Refining a minibinder against a Treponema esterase

The binder covers a patch of helices and loops on an esterase from Treponema, where leucines, a methionine and a tryptophan lie among serines and charged side chains. All structures and binding outcomes here are computed, and none has been tested by experiment.

Target sequence: MNEKKINLLYIHGFNGKSQGGTYVALKSLAEGFGINVLTHQFRELHTNVEKTQGEIERLCRDNDIRIIAGASLGGFYALQCRLPLKKIAINPCLLPSAEIPLLKNFDTGENVFVPESVIEKWRELERWLVVPNAFGIFGRQDDLFHNGAERNFKSMFDSLFKESSASVLVNGKHSLELDELRPGFFAAMEHFKIEGRVQN

Starting binder, 74 residues: HKYPKDITDEEANEVFRKLLKEFQRTVQKREEGKGDVTADIEEVRERLEALLAVVKNPDVRDTINFVLYLVKYA

Co-folded model of the target and the binder:
Amino acid sequence: MNEKKINLLYIHGFNGKSQGGTYVALKSLAEGFGINVLTHQFRELHTNVEKTQGEIERLCRDNDIRIIAGASLGGFYALQCRLPLKKIAINPCLLPSAEIPLLKNFDTGENVFVPESVIEKWRELERWLVVPNAFGIFGRQDDLFHNGAERNFKSMFDSLFKESSASVLVNGKHSLELDELRPGFFAAMEHFKIEGRVQN
Amino acid sequence: HKYPKDITDEEANEVFRKLLKEFQRTVQKREEGKGDVTADIEEVRERLEALLAVVKNPDVRDTINFVLYLVKYA
């Protein structure tokens, strides 16, 4: 009898692509664990919180998702998901209401516009990050947040979730390459007790 | 309230975690309609500021400032 593949939903970050570099790396790493990686191009991550949350929940139910993984702003949404899923947060933005409006649009160089209603909703959610079964992967040289300092949200993540979650620090910046993500992903698999699989 | 000027990072994180739990419990009480928590939130803010005044490690300071931000908008 073939073991059923585990479905993982990947949530890209602000101004990201669903099939960008993190997705490709994650898909490659997940293959060795019998994990199928699904993704979706979210269009309103920073403009409509409720619609984004609704899309995530629908995708999770429709595809029997067992693991949700997100990068940056997508990591915030993965941690916020109220379904009883295993959660992987990759350089998550734990304080999007403060950090996202300070970012620059990669194509234009202008500050990101975030509607006030989204800011207010993010502030509400930020107080209530309830996250059983979460694993954080943090780049040691991440310099996107904290006014460009090489610091990340690992200390806050650990403080918020000490009794229900774990995290690791890997070498890398905000966008982790395959070889940088690998030790973090393997640590997440070990934490969740998901064993590597032999290809049939 | 004052904390030792030579507080270690481990000691500061321990204090911080207790204050964070107190803050979350206090906000939970308010969300459940079980009382006015204004003074309790202000006490947490004051103790976090006092802790921040003695902590030097940037990562620990960032963690404290994160919760001060949450308290400001609570």

The binder meets the target mainly through helices 1 and 3. Each step mutates the working design, the best so far, and is compared with it.

Step 1 changes F to V at position 66 in helix 3, where the ring rests against target L94, L95, F153 and M156. The computed result is weaker binding. No reliable pose emerges, probably because valine is too short to cover this hydrophobic patch.

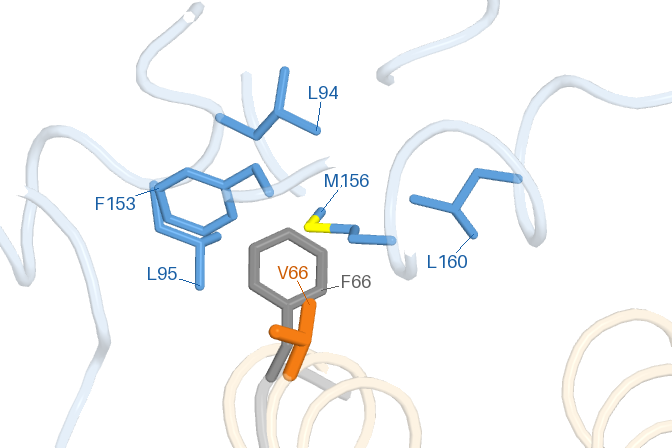
F to V at position 66 near target L94, L95, F153 and M156, with the old side chain gray, the new one orange and target residues blue. These views use one predicted model apiece and draw its polar contacts as dashes; the text goes by what most predictions agree on, which may be fewer bonds.

Step 2 changes F to Y at position 16 in helix 1, which lies against target S159. Predicted binding is worse than that of the working design. The complex cannot be modelled with confidence, and the old contact does not explain the cost of a hydroxyl.

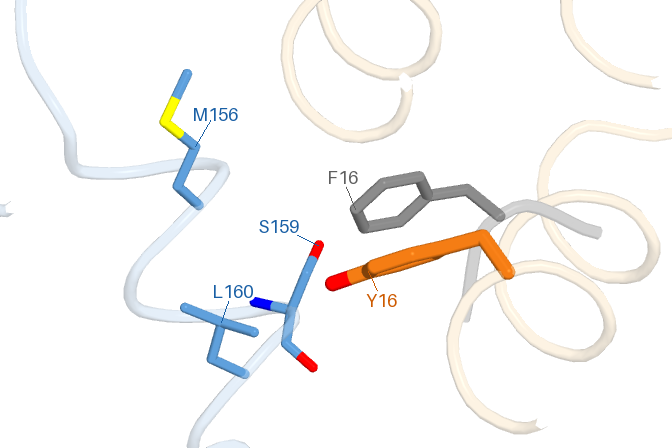
F to Y at position 16, near target M156, S159 and L160.

Step 3 changes R to K at position 17, near the like-charged target K162, and Y to I at position 69, which touches target L95 and A98 and hydrogen-bonds to S97 and R123. The pair is predicted to make a much poorer binder, with no dependable pose. Isoleucine cannot form those hydrogen bonds, a plausible cause, though neither mutation is tested alone.

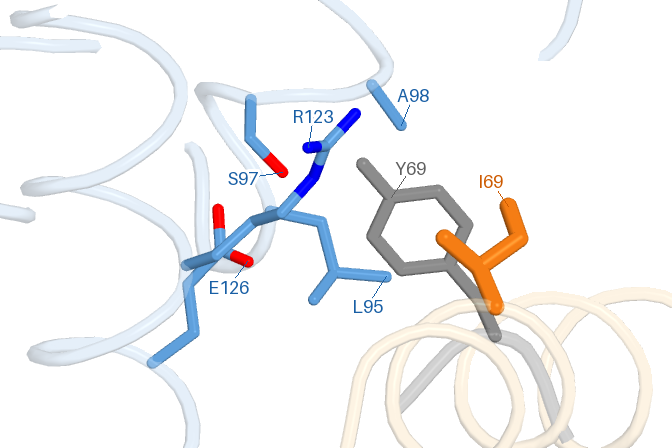
Y to I at position 69, near target L95, S97, A98 and R123.

Step 4 changes Q to R at position 28, against target W128, and A to P at position 74, which grazes target R127. The calculation gives tighter binding, and both mutations are kept. The new side chains only brush those same residues. The gain may come from resettling elsewhere: binder D59 forms a salt bridge with target R151, R17 bonds to the S159 backbone, and F16 replaces L20 against L160.

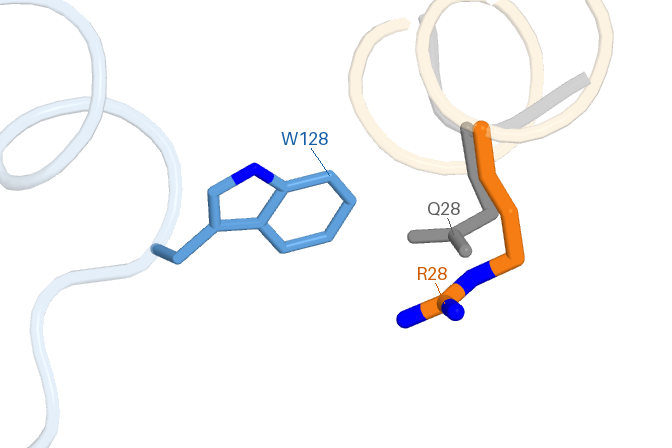
Q to R at position 28 beside target W128, with the old binder laid onto the new pose.

Step 5 changes E to L at position 10, at the fringe of target K162, and F to Y at position 66, now against target L94, L95, M156 and L160. Predicted binding falls far below that of the working design, and the placement is uncertain. Burying a hydroxyl among hydrophobic residues could be costly, although L10 may contribute.

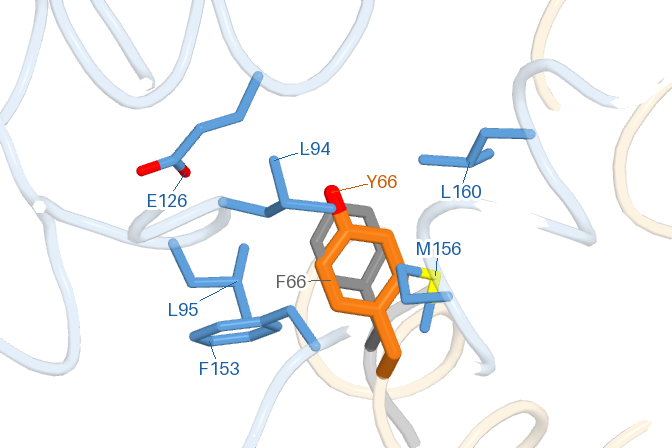
F to Y at position 66, near target L94, L95, M156 and L160.

Step 6 changes F to V at position 23, which leans on target R127, and R to K at position 28, in light contact with W128. The prediction is a much poorer binder, without a trustworthy pose. Valine may fail to reach R127, but the two effects cannot be separated.

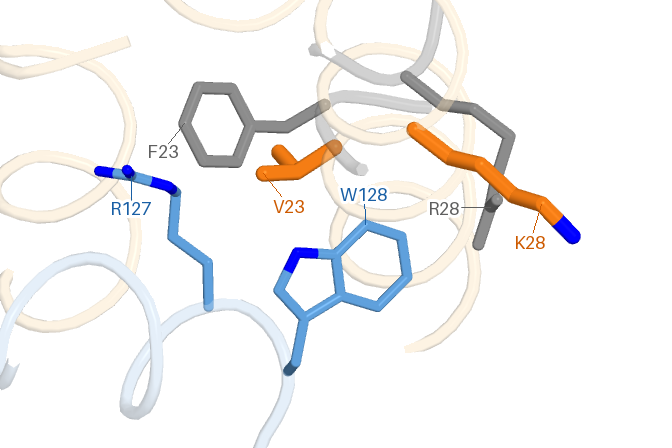
F to V at position 23 and R to K at position 28, near target R127 and W128.

Step 7 changes N to I at position 13, hydrogen-bonded to target S159, and Y to H at position 69, bonded to S97 and R123. Computed binding is essentially unaltered, so neither is kept. I13 merely grazes S159, while H69 retains L95, A98 and the S97 bond. A polar ring seems to suffice at 69, even without the bond to R123.

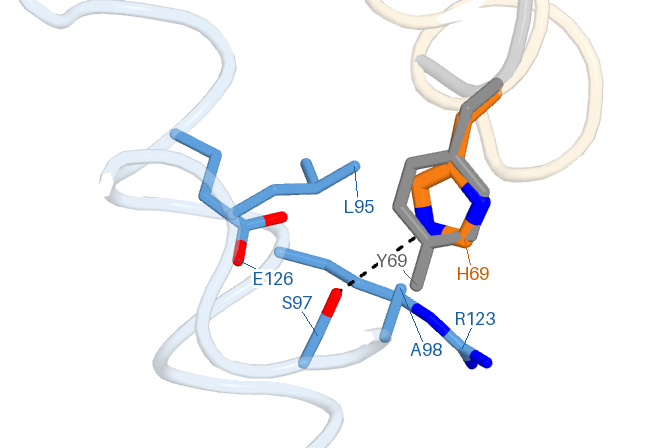
Y to H at position 69, near target L95, S97, A98 and R123.

Step 8 changes L to Y at position 70, against target E126 and R127, and P to D at position 74, at the edge of R127. Modelled binding is far worse than before, with no credible pose. Tyrosine may crowd a space that suits leucine, though the new charge at 74 could also matter.

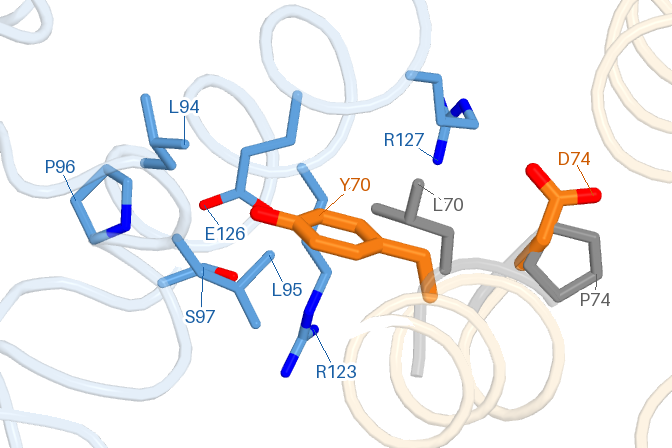
L to Y at position 70 and P to D at position 74 near target E126 and R127, with the variant laid onto the earlier pose.

Step 9 changes N to R at position 13, the partner of target S159, and R to M at position 28, beside W128. This is predicted to leave a much poorer binder, again without a reliable placement. Step 7 tolerated losing the N13 bond, so arginine's bulk or charge, or the loss of R28, seems a likelier cause.

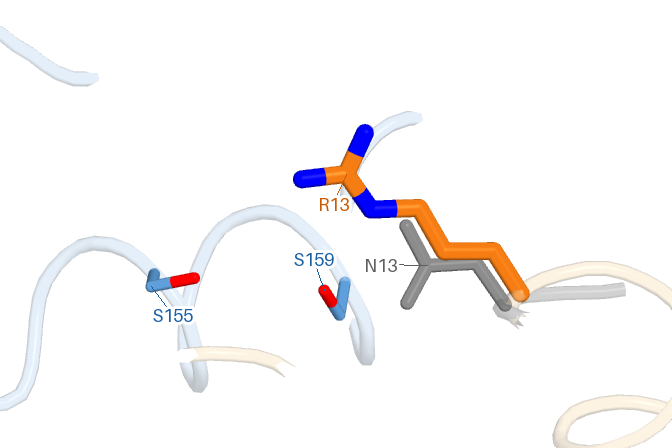
N to R at position 13 near target S155 and S159, with the variant laid onto the earlier pose.

Step 10 changes Q to R at position 24, which rests on target W128 and bonds to the R127 backbone, and T to V at position 63, loosely touching S155, M156 and S159. Computed binding stays about level, and neither is kept. R24 adds a bond to the L129 backbone and V63 packs more closely. Binder F16 and R17 lose contacts, perhaps offsetting these gains.

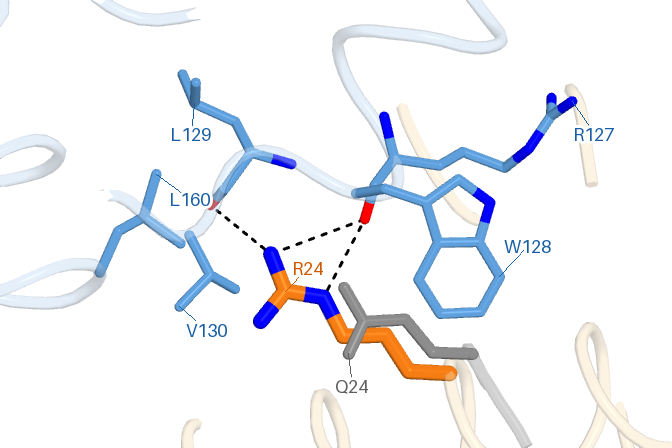
Q to R at position 24, near target R127, W128 and L129.

Step 11 changes R to Q at position 17, bonded to the target S159 backbone, and Y to W at position 73, which lies on R123 and bonds through the backbone to R127. Predicted binding is on par with the working design, which stays as it is. Q17 also bonds to the S159 side chain, and W73 settles on R127. Binder K21 gains a salt bridge to target E163 while F16 and Q24 lose contacts, apparently an even trade.

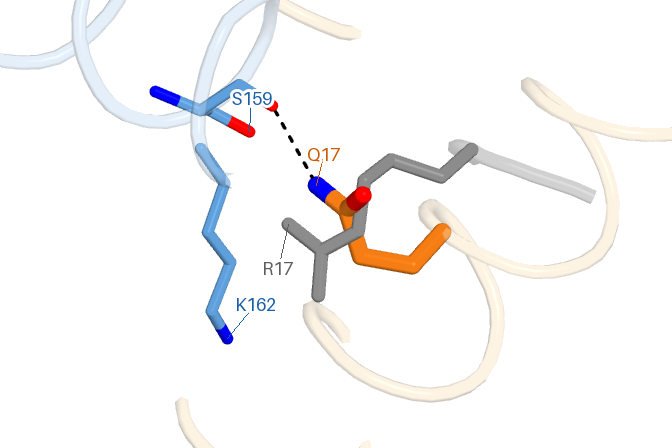
R to Q at position 17, near target S159 and K162.

Step 12 changes Q to R at position 24 alone, beside target R127 and W128. The binder is predicted to be about unchanged, and the mutation is set aside. R24 again reaches the L129 backbone, a reminder that an extra hydrogen bond need not improve the whole interface.

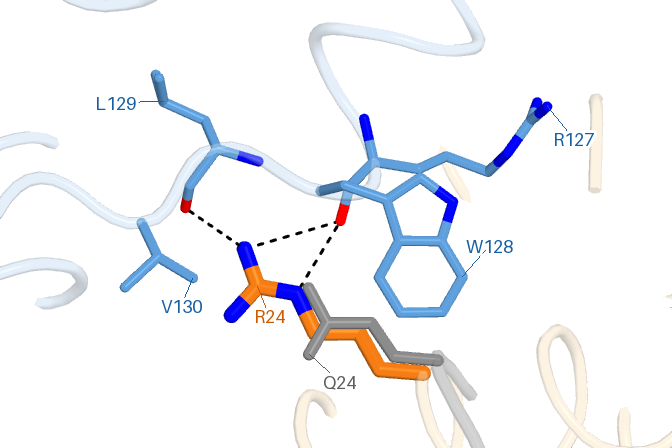
Q to R at position 24, near target R127, W128, L129 and V130.

Step 13 changes F to Y at position 16, against target S159 and L160, and Q to D at position 24, bonded to the R127 backbone. The calculation gives much weaker binding and no dependable pose. Y16 was already unfavorable in step 2, and short, negative aspartate cannot donate a hydrogen bond to a backbone carbonyl, so both may contribute.

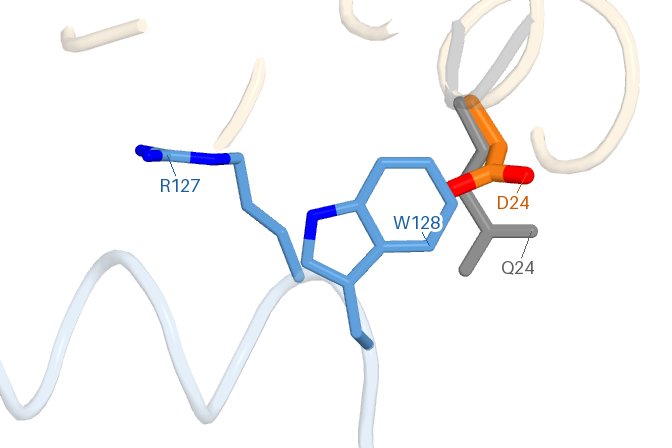
Q to D at position 24 near target R127 and W128, with the variant laid onto the earlier pose.

Step 14 changes F to R at position 16, on target S159 and L160, and D to N at position 59, which touches S155 and forms a salt bridge with R151. Predicted binding is far better than that of the working design, and both are kept. R16 hydrogen-bonds to S159, N59 lies against E150, and binder D62 bonds to the backbone of target A149 and E150. Removing the charge at 59 may ease the approach to acidic E150, but neither mutation can be credited alone.

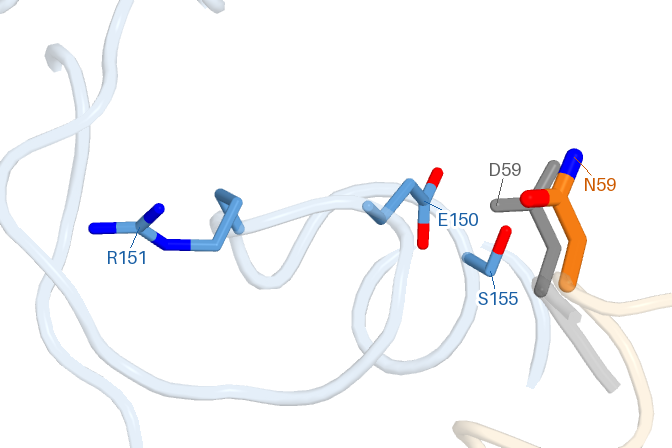
D to N at position 59, near target E150, R151 and S155.

Step 15 changes Q to F at position 24, beside target R127 and W128, and R to N at position 30, near the like charge of R127. The prediction is a much poorer binder whose pose is uncertain. Phenylalanine, like aspartate, offers the target backbone no hydrogen-bond donor, which may outweigh any relief of repulsion at 30.

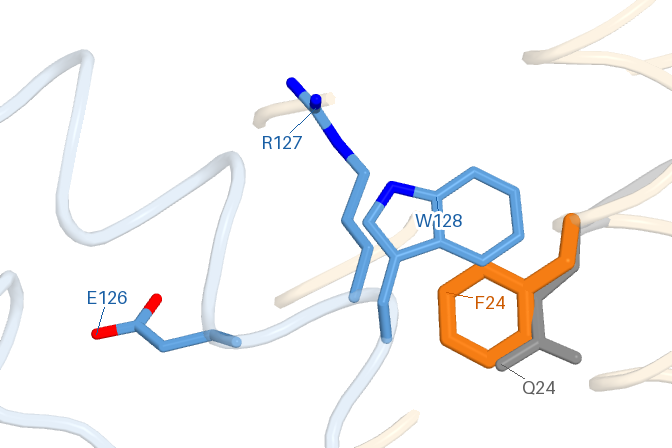
Q to F at position 24 near target E126, R127 and W128, with the variant laid onto the earlier pose.

Step 16 changes L to Y at position 20, just reaching target L160, and Y to W at position 73, against R123 and R127. Computed binding is much weaker. Y20 packs against L160 and W73 preserves the old contacts, so the contacts do not explain the drop. The tolerance of W73 in step 11 casts some suspicion on Y20.

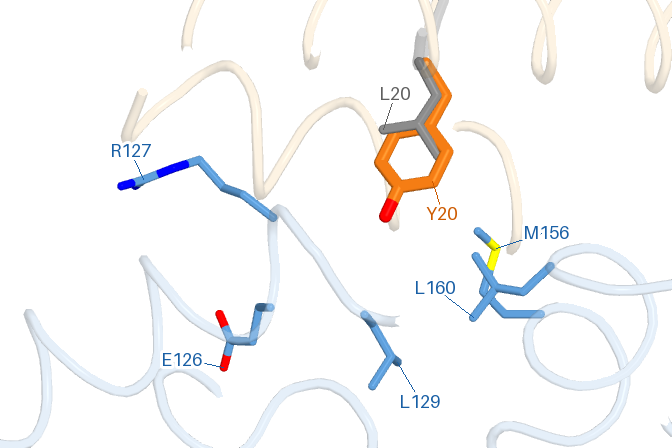
L to Y at position 20, near target L129, M156 and L160.

Step 17 changes N to I at position 59, against target E150, and D to L at position 62, bonded to the A149 and E150 backbone. Modelled binding is far worse than that of the working design. I59 only skims E150 and S155, and L62 retains just G148. Hydrophobic side chains seem ill suited to this polar loop, where the hydrogen bonds are now lost.

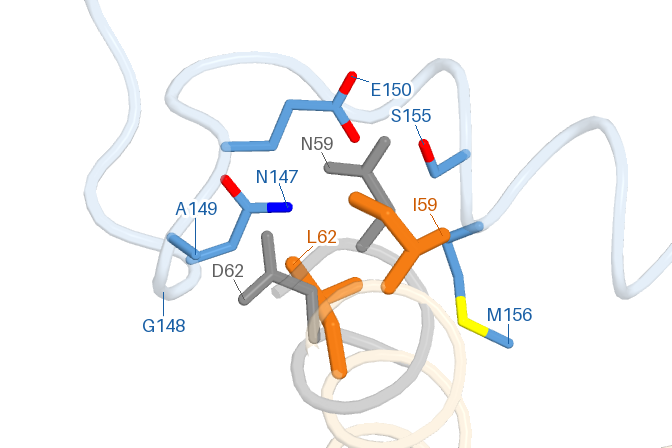
N to I at position 59 and D to L at position 62, near target G148, A149, E150 and S155.

Step 18 changes Q to R at position 24, still on target W128 and bonded to the R127 backbone. It is predicted to make a better binder and is kept. R24 adds the L129 bond as before, but now binder D62 trades its backbone bonds for a salt bridge with target R151. Since this mutation was neutral in step 12, its value appears to depend on R16, N59 or both.

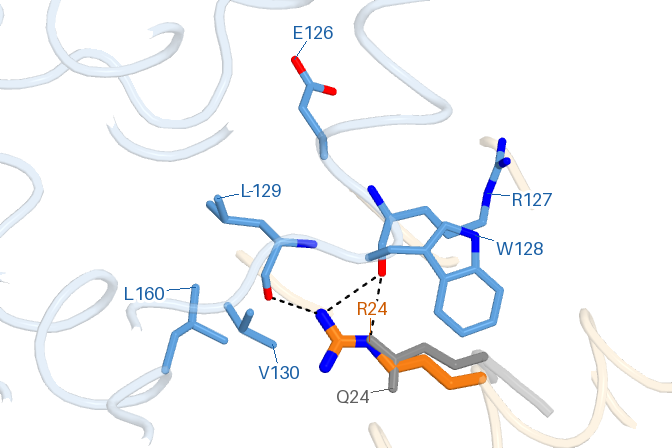
Q to R at position 24, near target R127, W128, L129 and L160.

This design is the best overall, with a confidently modelled interface and far better predicted binding than the start. It carries R16, R24, R28, N59 and P74.

Final binder: HKYPKDITDEEANEVRRKLLKEFRRTVRKREEGKGDVTADIEEVRERLEALLAVVKNPNVRDTINFVLYLVKYP

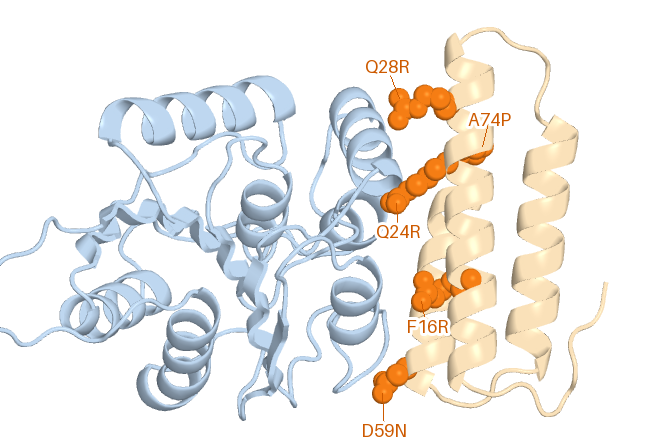
The final complex, with the target pale blue, the binder pale orange and side chains that differ from the start as orange spheres.

On helix 3, the predictions favor phenylalanine at 66 over target L95, M156 and L160, a polar ring at 69 that bonds to S97, and leucine at 70 against E126 and R127. They favor polar residues nearer the target's R151 loop, with N59 bonding to S155 and D62 pairing with R151.

On helix 1, they favor a long hydrogen-bond donor at 24 for the backbone of target R127 and L129, with binder F23, V27 and R28 covering R127 and W128. R16 is favored together with N59, although it makes no clear contact in the final model.

The predictions argue against valine at 66 and tyrosine at 16. Less certainly, because they come from paired mutations, they also discourage tyrosine at 20, 66 or 70, isoleucine at 69, aspartate or phenylalanine at 24, and hydrophobic residues at 59 and 62.